# Editing a nanobody against a nucleotidyltransferase domain protein

The target is a nucleotidyltransferase domain-containing protein from a Planctomycetota bacterium, and the sequence here may be one domain of it.

Target sequence: MEARTCSGCSPDDGRPEGESMKTLQRAKTIRAKDRKLLEECKGIIRKHLPDATVLLYGSVARGTQEPYSDYDLAVLTERSLSATEEERIHDALYDLELDRGVVICALFFSTNEWSTPLHQAMPLHRSIEEDGILL

Starting nanobody: QVQLQESGGGLVQAGGSLRLSCAASGRIDSNFIMGWYRQAPGKERELVATIFRTVLRKYADSVRGRFTIARDNAKNTVYLQMNSLNPEDTAVYYCNAEDVDSDEPPPDTYWGQGTQVTVSS

The site on the target includes a loop spanning Glu17 to Thr23, strand residues Thr53, Leu55 and Leu76, helical residues such as Arg26, Trp114, Gln120 and Glu129, and the terminal Leu134 and Leu135. Numbering is sequential along each chain and follows no antibody scheme.

All structures and binding effects here are model predictions, not experimental findings. Each variant is made from and compared with the reference, the best design so far. Edits are always in the binder, whose variable loops are CDR1, CDR2 and CDR3.

## p.Leu56Val and p.Lys58Arg

Problem: What do a shorter hydrophobe and a different positive group do in CDR2?

Solution: The pair is expected to hurt. Val56 still touches target Met21 and Leu55 but no longer reaches Leu76, while Arg58 reproduces lysine's contacts. The lost packing may be the cost, though neither edit is tested alone.

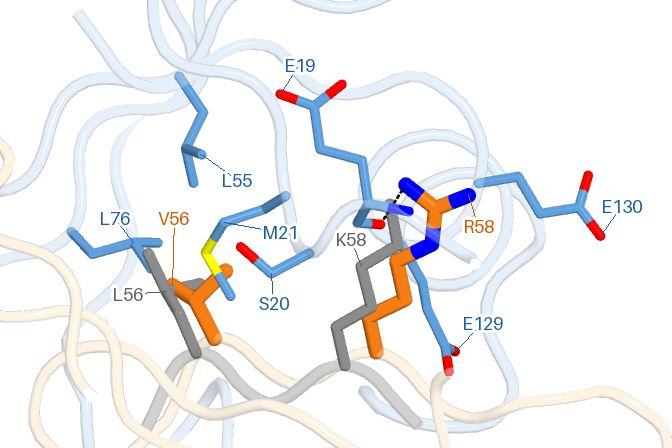
p.Leu56Val and p.Lys58Arg, with old side chains gray, new ones orange, and target residues including Glu19, Met21 and Leu76 blue. Here and below, any dashes link polar atoms that lie close in one sampled model; the text goes by what most predictions agree on, which may be fewer bonds.

## p.Ile33Arg, p.Thr50Ile and p.Asp103Leu

Problem: How does the binder fare with an edit in each CDR?

Solution: This variant is expected to hurt badly. The original residues only graze the target, yet the edited binder cannot be placed reliably. Such light contacts do not explain so large an effect.

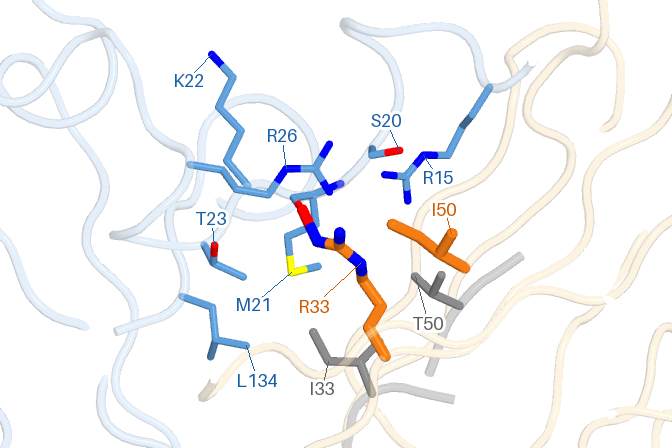
p.Ile33Arg and p.Thr50Ile with target Ser20, Met21, Thr23 and Leu134.

## p.Lys58His and p.Tyr59His

Problem: What happens with neighboring histidines in CDR2?

Solution: Little change is expected, and the starting design remains the reference. Lys58's hydrogen bond to the target Glu19 backbone disappears, as does Tyr59's backbone bond to target Glu129. New hydrogen bonds may compensate, from binder Tyr37 to target Arg15 and from the binder Val100 backbone to target Gln25.

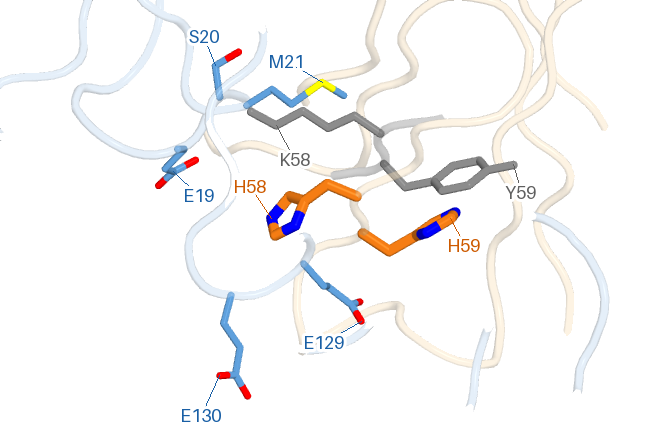
p.Lys58His and p.Tyr59His with target Glu19 and Glu129.

## p.Asp101Tyr and p.Ser102Asp

Problem: What if CDR3 takes an aromatic ring and moves its aspartate along?

Solution: These edits are expected to help, and both enter the reference. Asp101 has no lasting contact, whereas Tyr101 lies against target Thr23 and Leu135 and hydrogen-bonds to the Leu135 backbone. Tyrosine plausibly suits this spot by offering both a packing surface and a polar group. Position 102 also changes, switching its backbone bond from target Gln25 to Arg26, so the credit belongs to the pair.

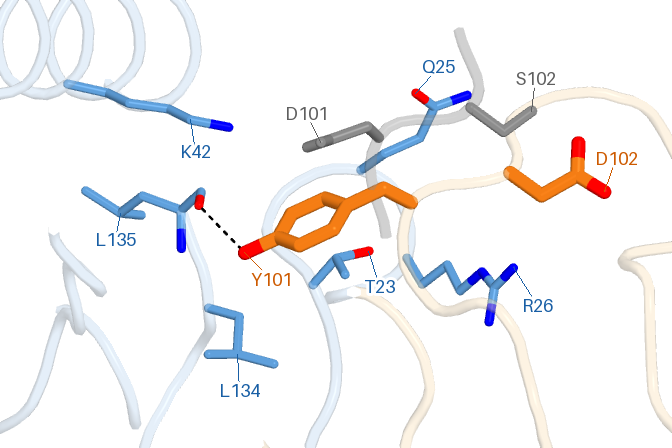
p.Asp101Tyr and p.Ser102Asp with target Thr23, Gln25, Arg26 and Leu135.

## p.Ile28Val, p.Asp103Pro and p.Thr109Gln

Problem: What do these CDR1 and CDR3 substitutions bring?

Solution: Together they are expected to hurt. Positions 28 and 109 make no stable contact either way, and Pro103 only brushes target Gln25, where aspartate packs. Binder Tyr101 also stops packing against target Leu135, perhaps because proline constrains the loop.

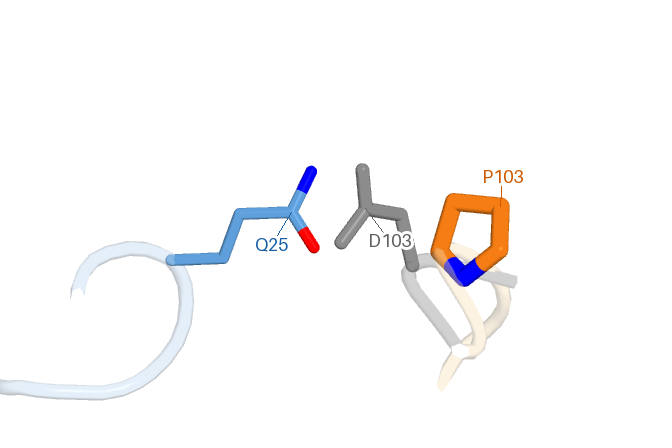
p.Asp103Pro with target Gln25.

## p.Phe52Arg and p.Lys58Trp

Problem: What if CDR2 trades a ring for a charge, and a charge for a ring?

Solution: The exchange is expected to hurt severely. In the reference, Phe52 rests on target Leu134 and Lys58 bonds to the target Glu19 backbone. The variant yields no trustworthy complex, so a mismatch between arginine and that leucine is only a possibility.

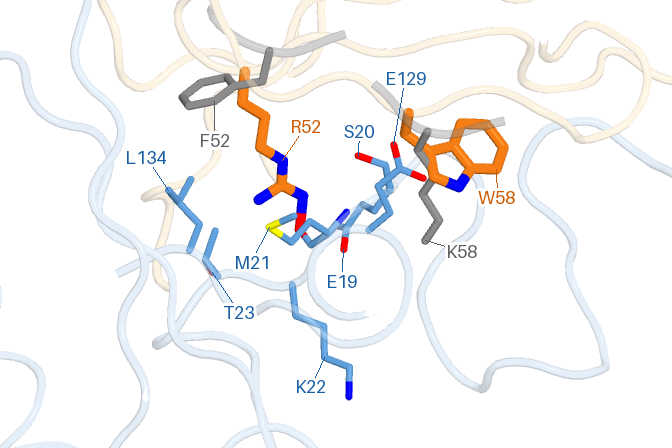
p.Phe52Arg and p.Lys58Trp with target Glu19, Glu129 and Leu134.

## p.Tyr101Asp and p.Pro107Glu

Problem: How does a more acidic CDR3 fare?

Solution: It is expected to hurt. Asp101 gives up tyrosine's contacts with target Thr23 and Leu135. Glu107 loses proline's packing against target Arg26 and forms no steady salt bridge in return. This supports a role for Tyr101 without isolating it.

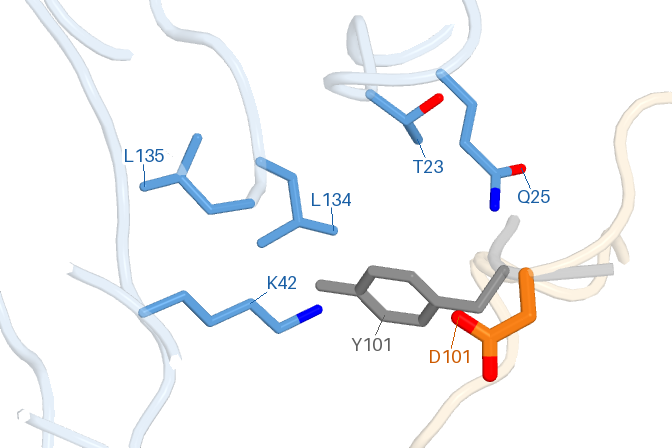
p.Tyr101Asp with target Thr23 and Leu135.

## p.Ile28Val, p.Arg57Leu and p.Tyr59Asn

Problem: What follows from smaller side chains in CDR1 and CDR2?

Solution: The combination is expected to help, and all three edits join the reference. The binder shifts position. Where Arg57 only skims target Gln120 and Glu129, Leu57 finds a hydrophobic partner in target Met21. Asn59 keeps the backbone bond to target Glu129 and adds a hydrogen bond to Gln120, a natural pairing of amides. Val28 makes no steady contact, so the CDR2 edits seem the likelier contributors.

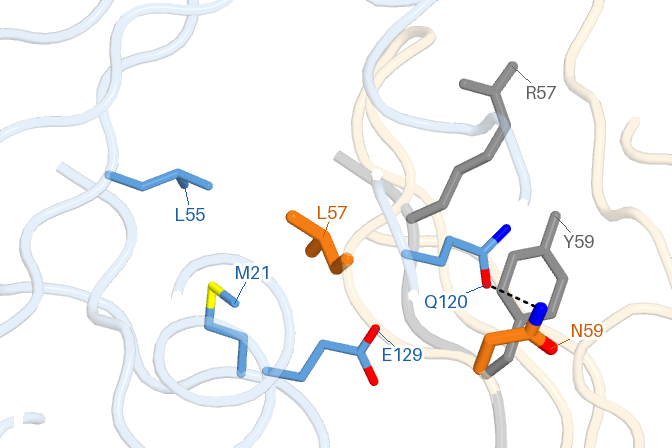
p.Tyr59Asn and p.Arg57Leu with target Met21, Gln120 and Glu129, the old binder overlaid on the new pose.

## p.Arg53Phe and p.Asn59Tyr

Problem: What do two more aromatic rings do in CDR2?

Solution: They are expected to hurt greatly. Phe53 removes a positive charge near target Arg46 and meets target Glu78 and Thr111, but Tyr59 lacks the bond to target Gln120. The binder moves, and its Phe52 and Val55 leave target Thr53. These losses may outweigh any relief from repulsion.

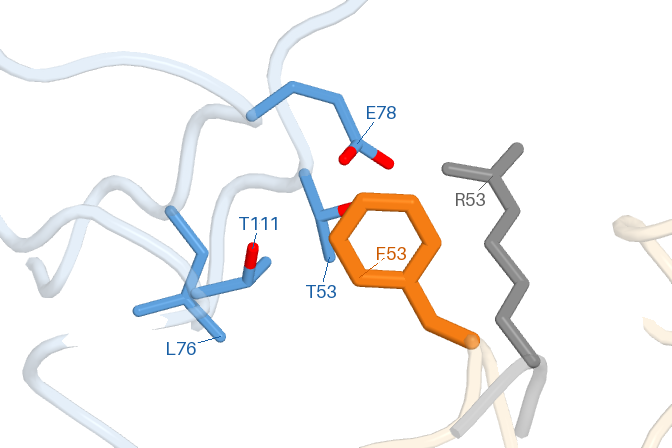
p.Arg53Phe with target Glu78 and Thr111, the old binder overlaid on the new pose.

## p.Leu57Val and p.Lys58Phe

Problem: What if position 57 shrinks while its neighbor turns aromatic?

Solution: This pairing is expected to hurt a great deal. In a shifted pose, Val57 loses target Met21. Phe58 lies against target Glu19 and Ser20, but its ring cannot donate lysine's hydrogen bond. Either loss could matter.

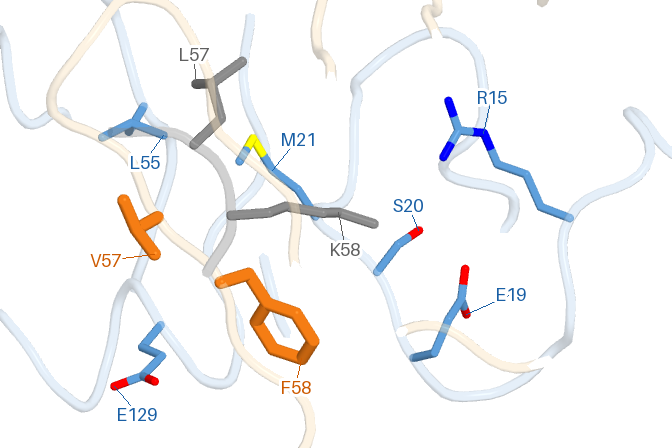
p.Lys58Phe and p.Leu57Val with target Glu19, Ser20 and Met21.

## p.Lys58Ile and p.Asp103Asn

Problem: What comes of removing a positive and a negative charge?

Solution: Doing so is expected to hurt sharply. Ile58 leaves target Glu19 for Lys22, and as the binder moves, its Leu56 loses a backbone bond to target Trp114. Position 103 has little contact to lose, which suggests the CDR2 edit matters more.

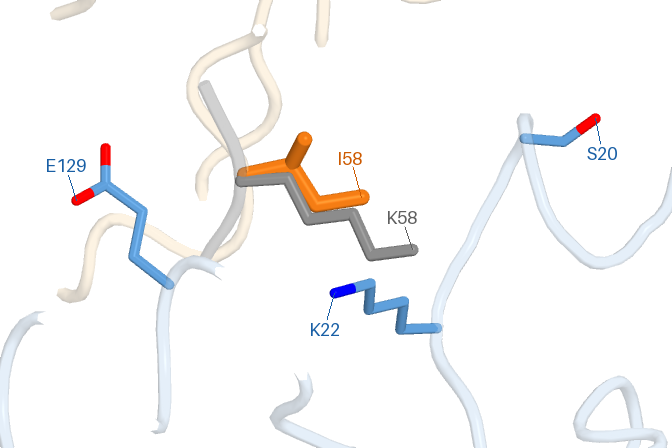
p.Lys58Ile with target Ser20 and Lys22, the old binder overlaid on the new pose.

## p.Thr54Asn and p.Val55Ile

Problem: How do slightly larger side chains fare near the target's strands?

Solution: Here they are expected to hurt. Ile55 keeps target Thr53 and Leu76 and adds Thr111, while Asn54 stays peripheral. However, binder Asn59 and Arg64 both lose hydrogen bonds to target Gln120, which may cost more than the added packing returns.

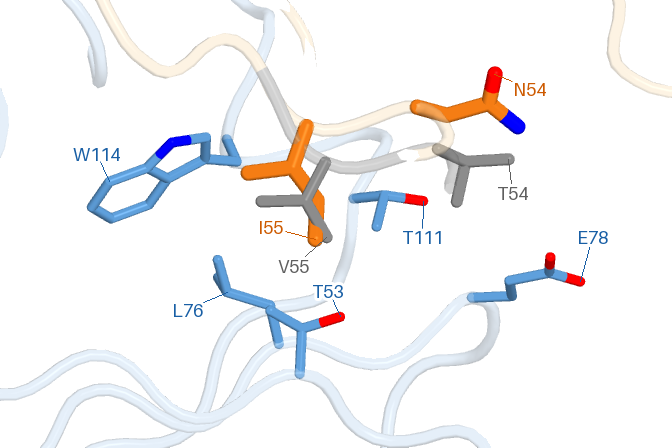
p.Val55Ile and p.Thr54Asn with target Thr53, Leu76 and Thr111.

## p.Ile33Leu, p.Thr54Ile and p.Lys58Pro

Problem: What does proline do alongside two aliphatic substitutions?

Solution: The trio is expected to hurt. Leu33 loses target Leu134, Ile54 meets target Thr111 and Trp114, and Pro58 trades the bond to target Glu19 for packing around Lys22 and Glu129 to Gly132. The altered pose also takes binder Val55 off target Thr53 and Leu76. The new contacts apparently fail to compensate.

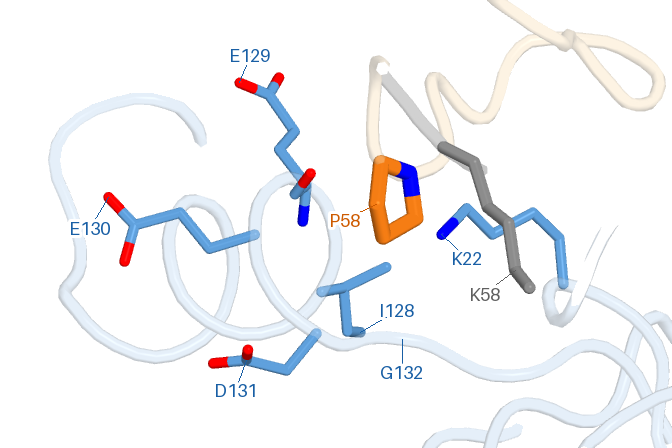
p.Lys58Pro with target Lys22 and Ile128 to Gly132, the old binder overlaid on the new pose.

## p.Leu56Ile, p.Lys58Arg and p.Asn59Gly

Problem: What if CDR2 changes its branching, charged group and flexibility together?

Solution: These changes are expected to hurt. Ile56 loses the backbone bond to target Trp114, Arg58 bonds to the backbone of target Gly132 instead of Glu19, and Gly59 loses the bonds to target Gln120 and Glu129. Glycine's flexibility may contribute to the accompanying shift in pose.

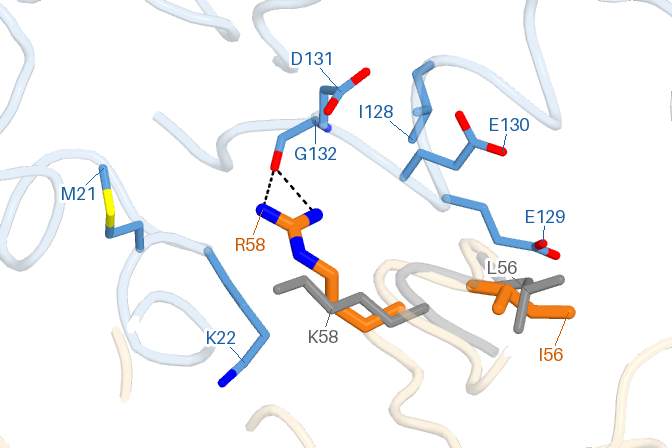
p.Lys58Arg and p.Leu56Ile with target Lys22, Glu129 and Gly132, the old binder overlaid on the new pose.

## p.Phe52Leu and p.Lys58Glu

Problem: What results from a smaller hydrophobe and a charge reversal?

Solution: The variant is expected to hurt. Leu52 retains target Leu134 but loses Thr53. Glu58 cannot donate a hydrogen bond to the target Glu19 backbone, and may be repelled by the acidic side chains of target Glu19 and Glu129.

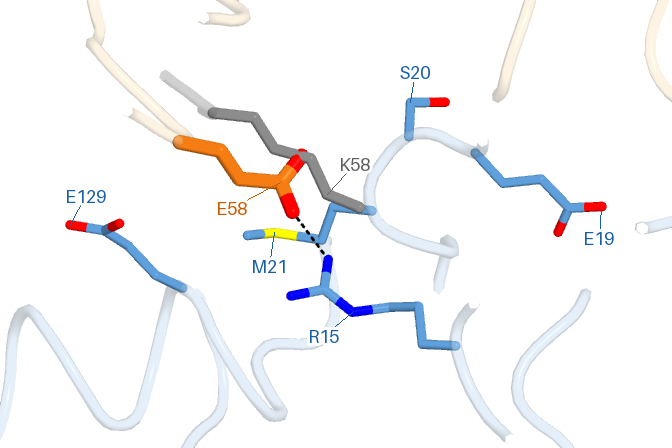
p.Lys58Glu with target Glu19, Ser20, Met21 and Glu129.

## p.Leu56Ile and p.Pro107Trp

Problem: How does a leucine isomer combine with a large CDR3 ring?

Solution: The pair is expected to make little difference, so the reference stands. Ile56 keeps the backbone bond to target Trp114 while its packing moves from Gln120 to Ser115. Trp107 rests against target Arg26 as proline does. Preserving those roles may explain the tolerance.

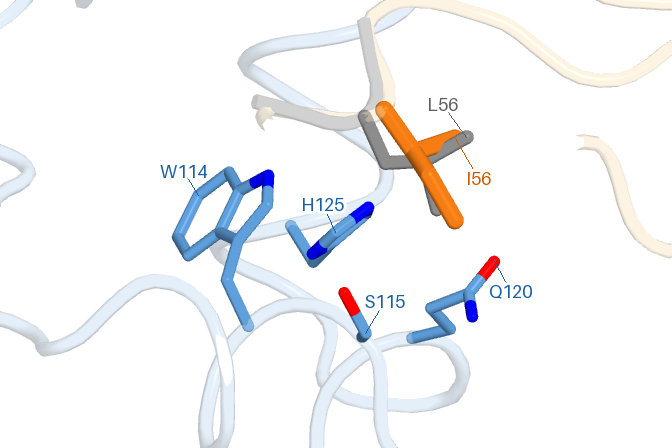
p.Leu56Ile with target Trp114, Ser115 and Gln120.

## p.Phe52Ile and p.Val55Pro

Problem: What happens when CDR2 takes isoleucine and proline?

Solution: Those edits are expected to hurt substantially. Ile52 keeps target Leu134 but loses Thr53, while Pro55 retains valine's partners and adds target Thr111. The contacts hardly explain the size of the effect, though proline may strain the loop.

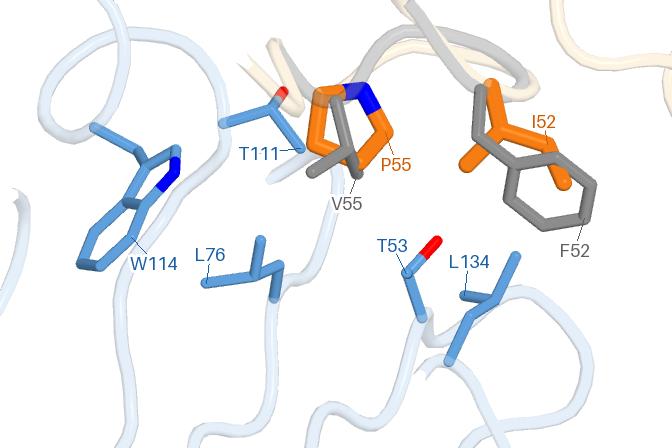
p.Val55Pro and p.Phe52Ile with target Thr53, Leu76 and Leu134.

## The final design and what this target wants

The best design carries p.Ile28Val, p.Arg57Leu, p.Tyr59Asn, p.Asp101Tyr and p.Ser102Asp. Together they are expected to help greatly relative to the start, and the interface is predicted with confidence.

Final nanobody: QVQLQESGGGLVQAGGSLRLSCAASGRVDSNFIMGWYRQAPGKERELVATIFRTVLLKNADSVRGRFTIARDNAKNTVYLQMNSLNPEDTAVYYCNAEDVYDDEPPPDTYWGQGTQVTVSS

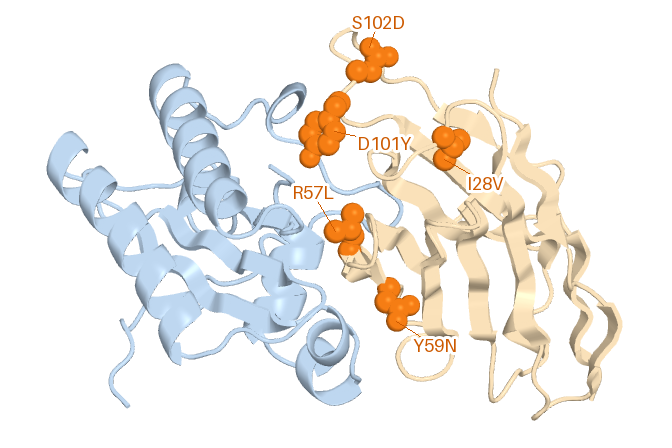
The final complex, with the target pale blue, the binder pale orange, and side chains that differ from the start as orange spheres.

Because edits come in groups, preferences at single positions are inferences. CDR2 carries much of the interface, and the predictions favor an aromatic residue at binder position 52 against target Thr53 and Leu134, a compact valine at 55 by target Leu76, and leucine at 57 to reach target Met21. For polar contacts, they favor binder Lys58 at the target Glu19 backbone and binder Asn59 at target Gln120. Position 56 bonds through its backbone and can accommodate isoleucine.

In CDR3, the predictions favor Tyr101 against target Leu135, accompanied by binder Asp102, and proline or tryptophan at 107 against target Arg26. The favored design also keeps salt bridges from binder Asp61, Arg64 and Glu98 to target Arg126, Glu129 and Arg26, respectively, though no variant edits those positions.

The predictions disfavor replacing binder Phe52, adding prolines to the contacting loops, and placing acids at both 101 and 107. They also discourage replacing binder Lys58, where only the double-histidine variant holds level. Overall, they favor new packing that preserves CDR2's hydrogen bonds over packing gained at their expense.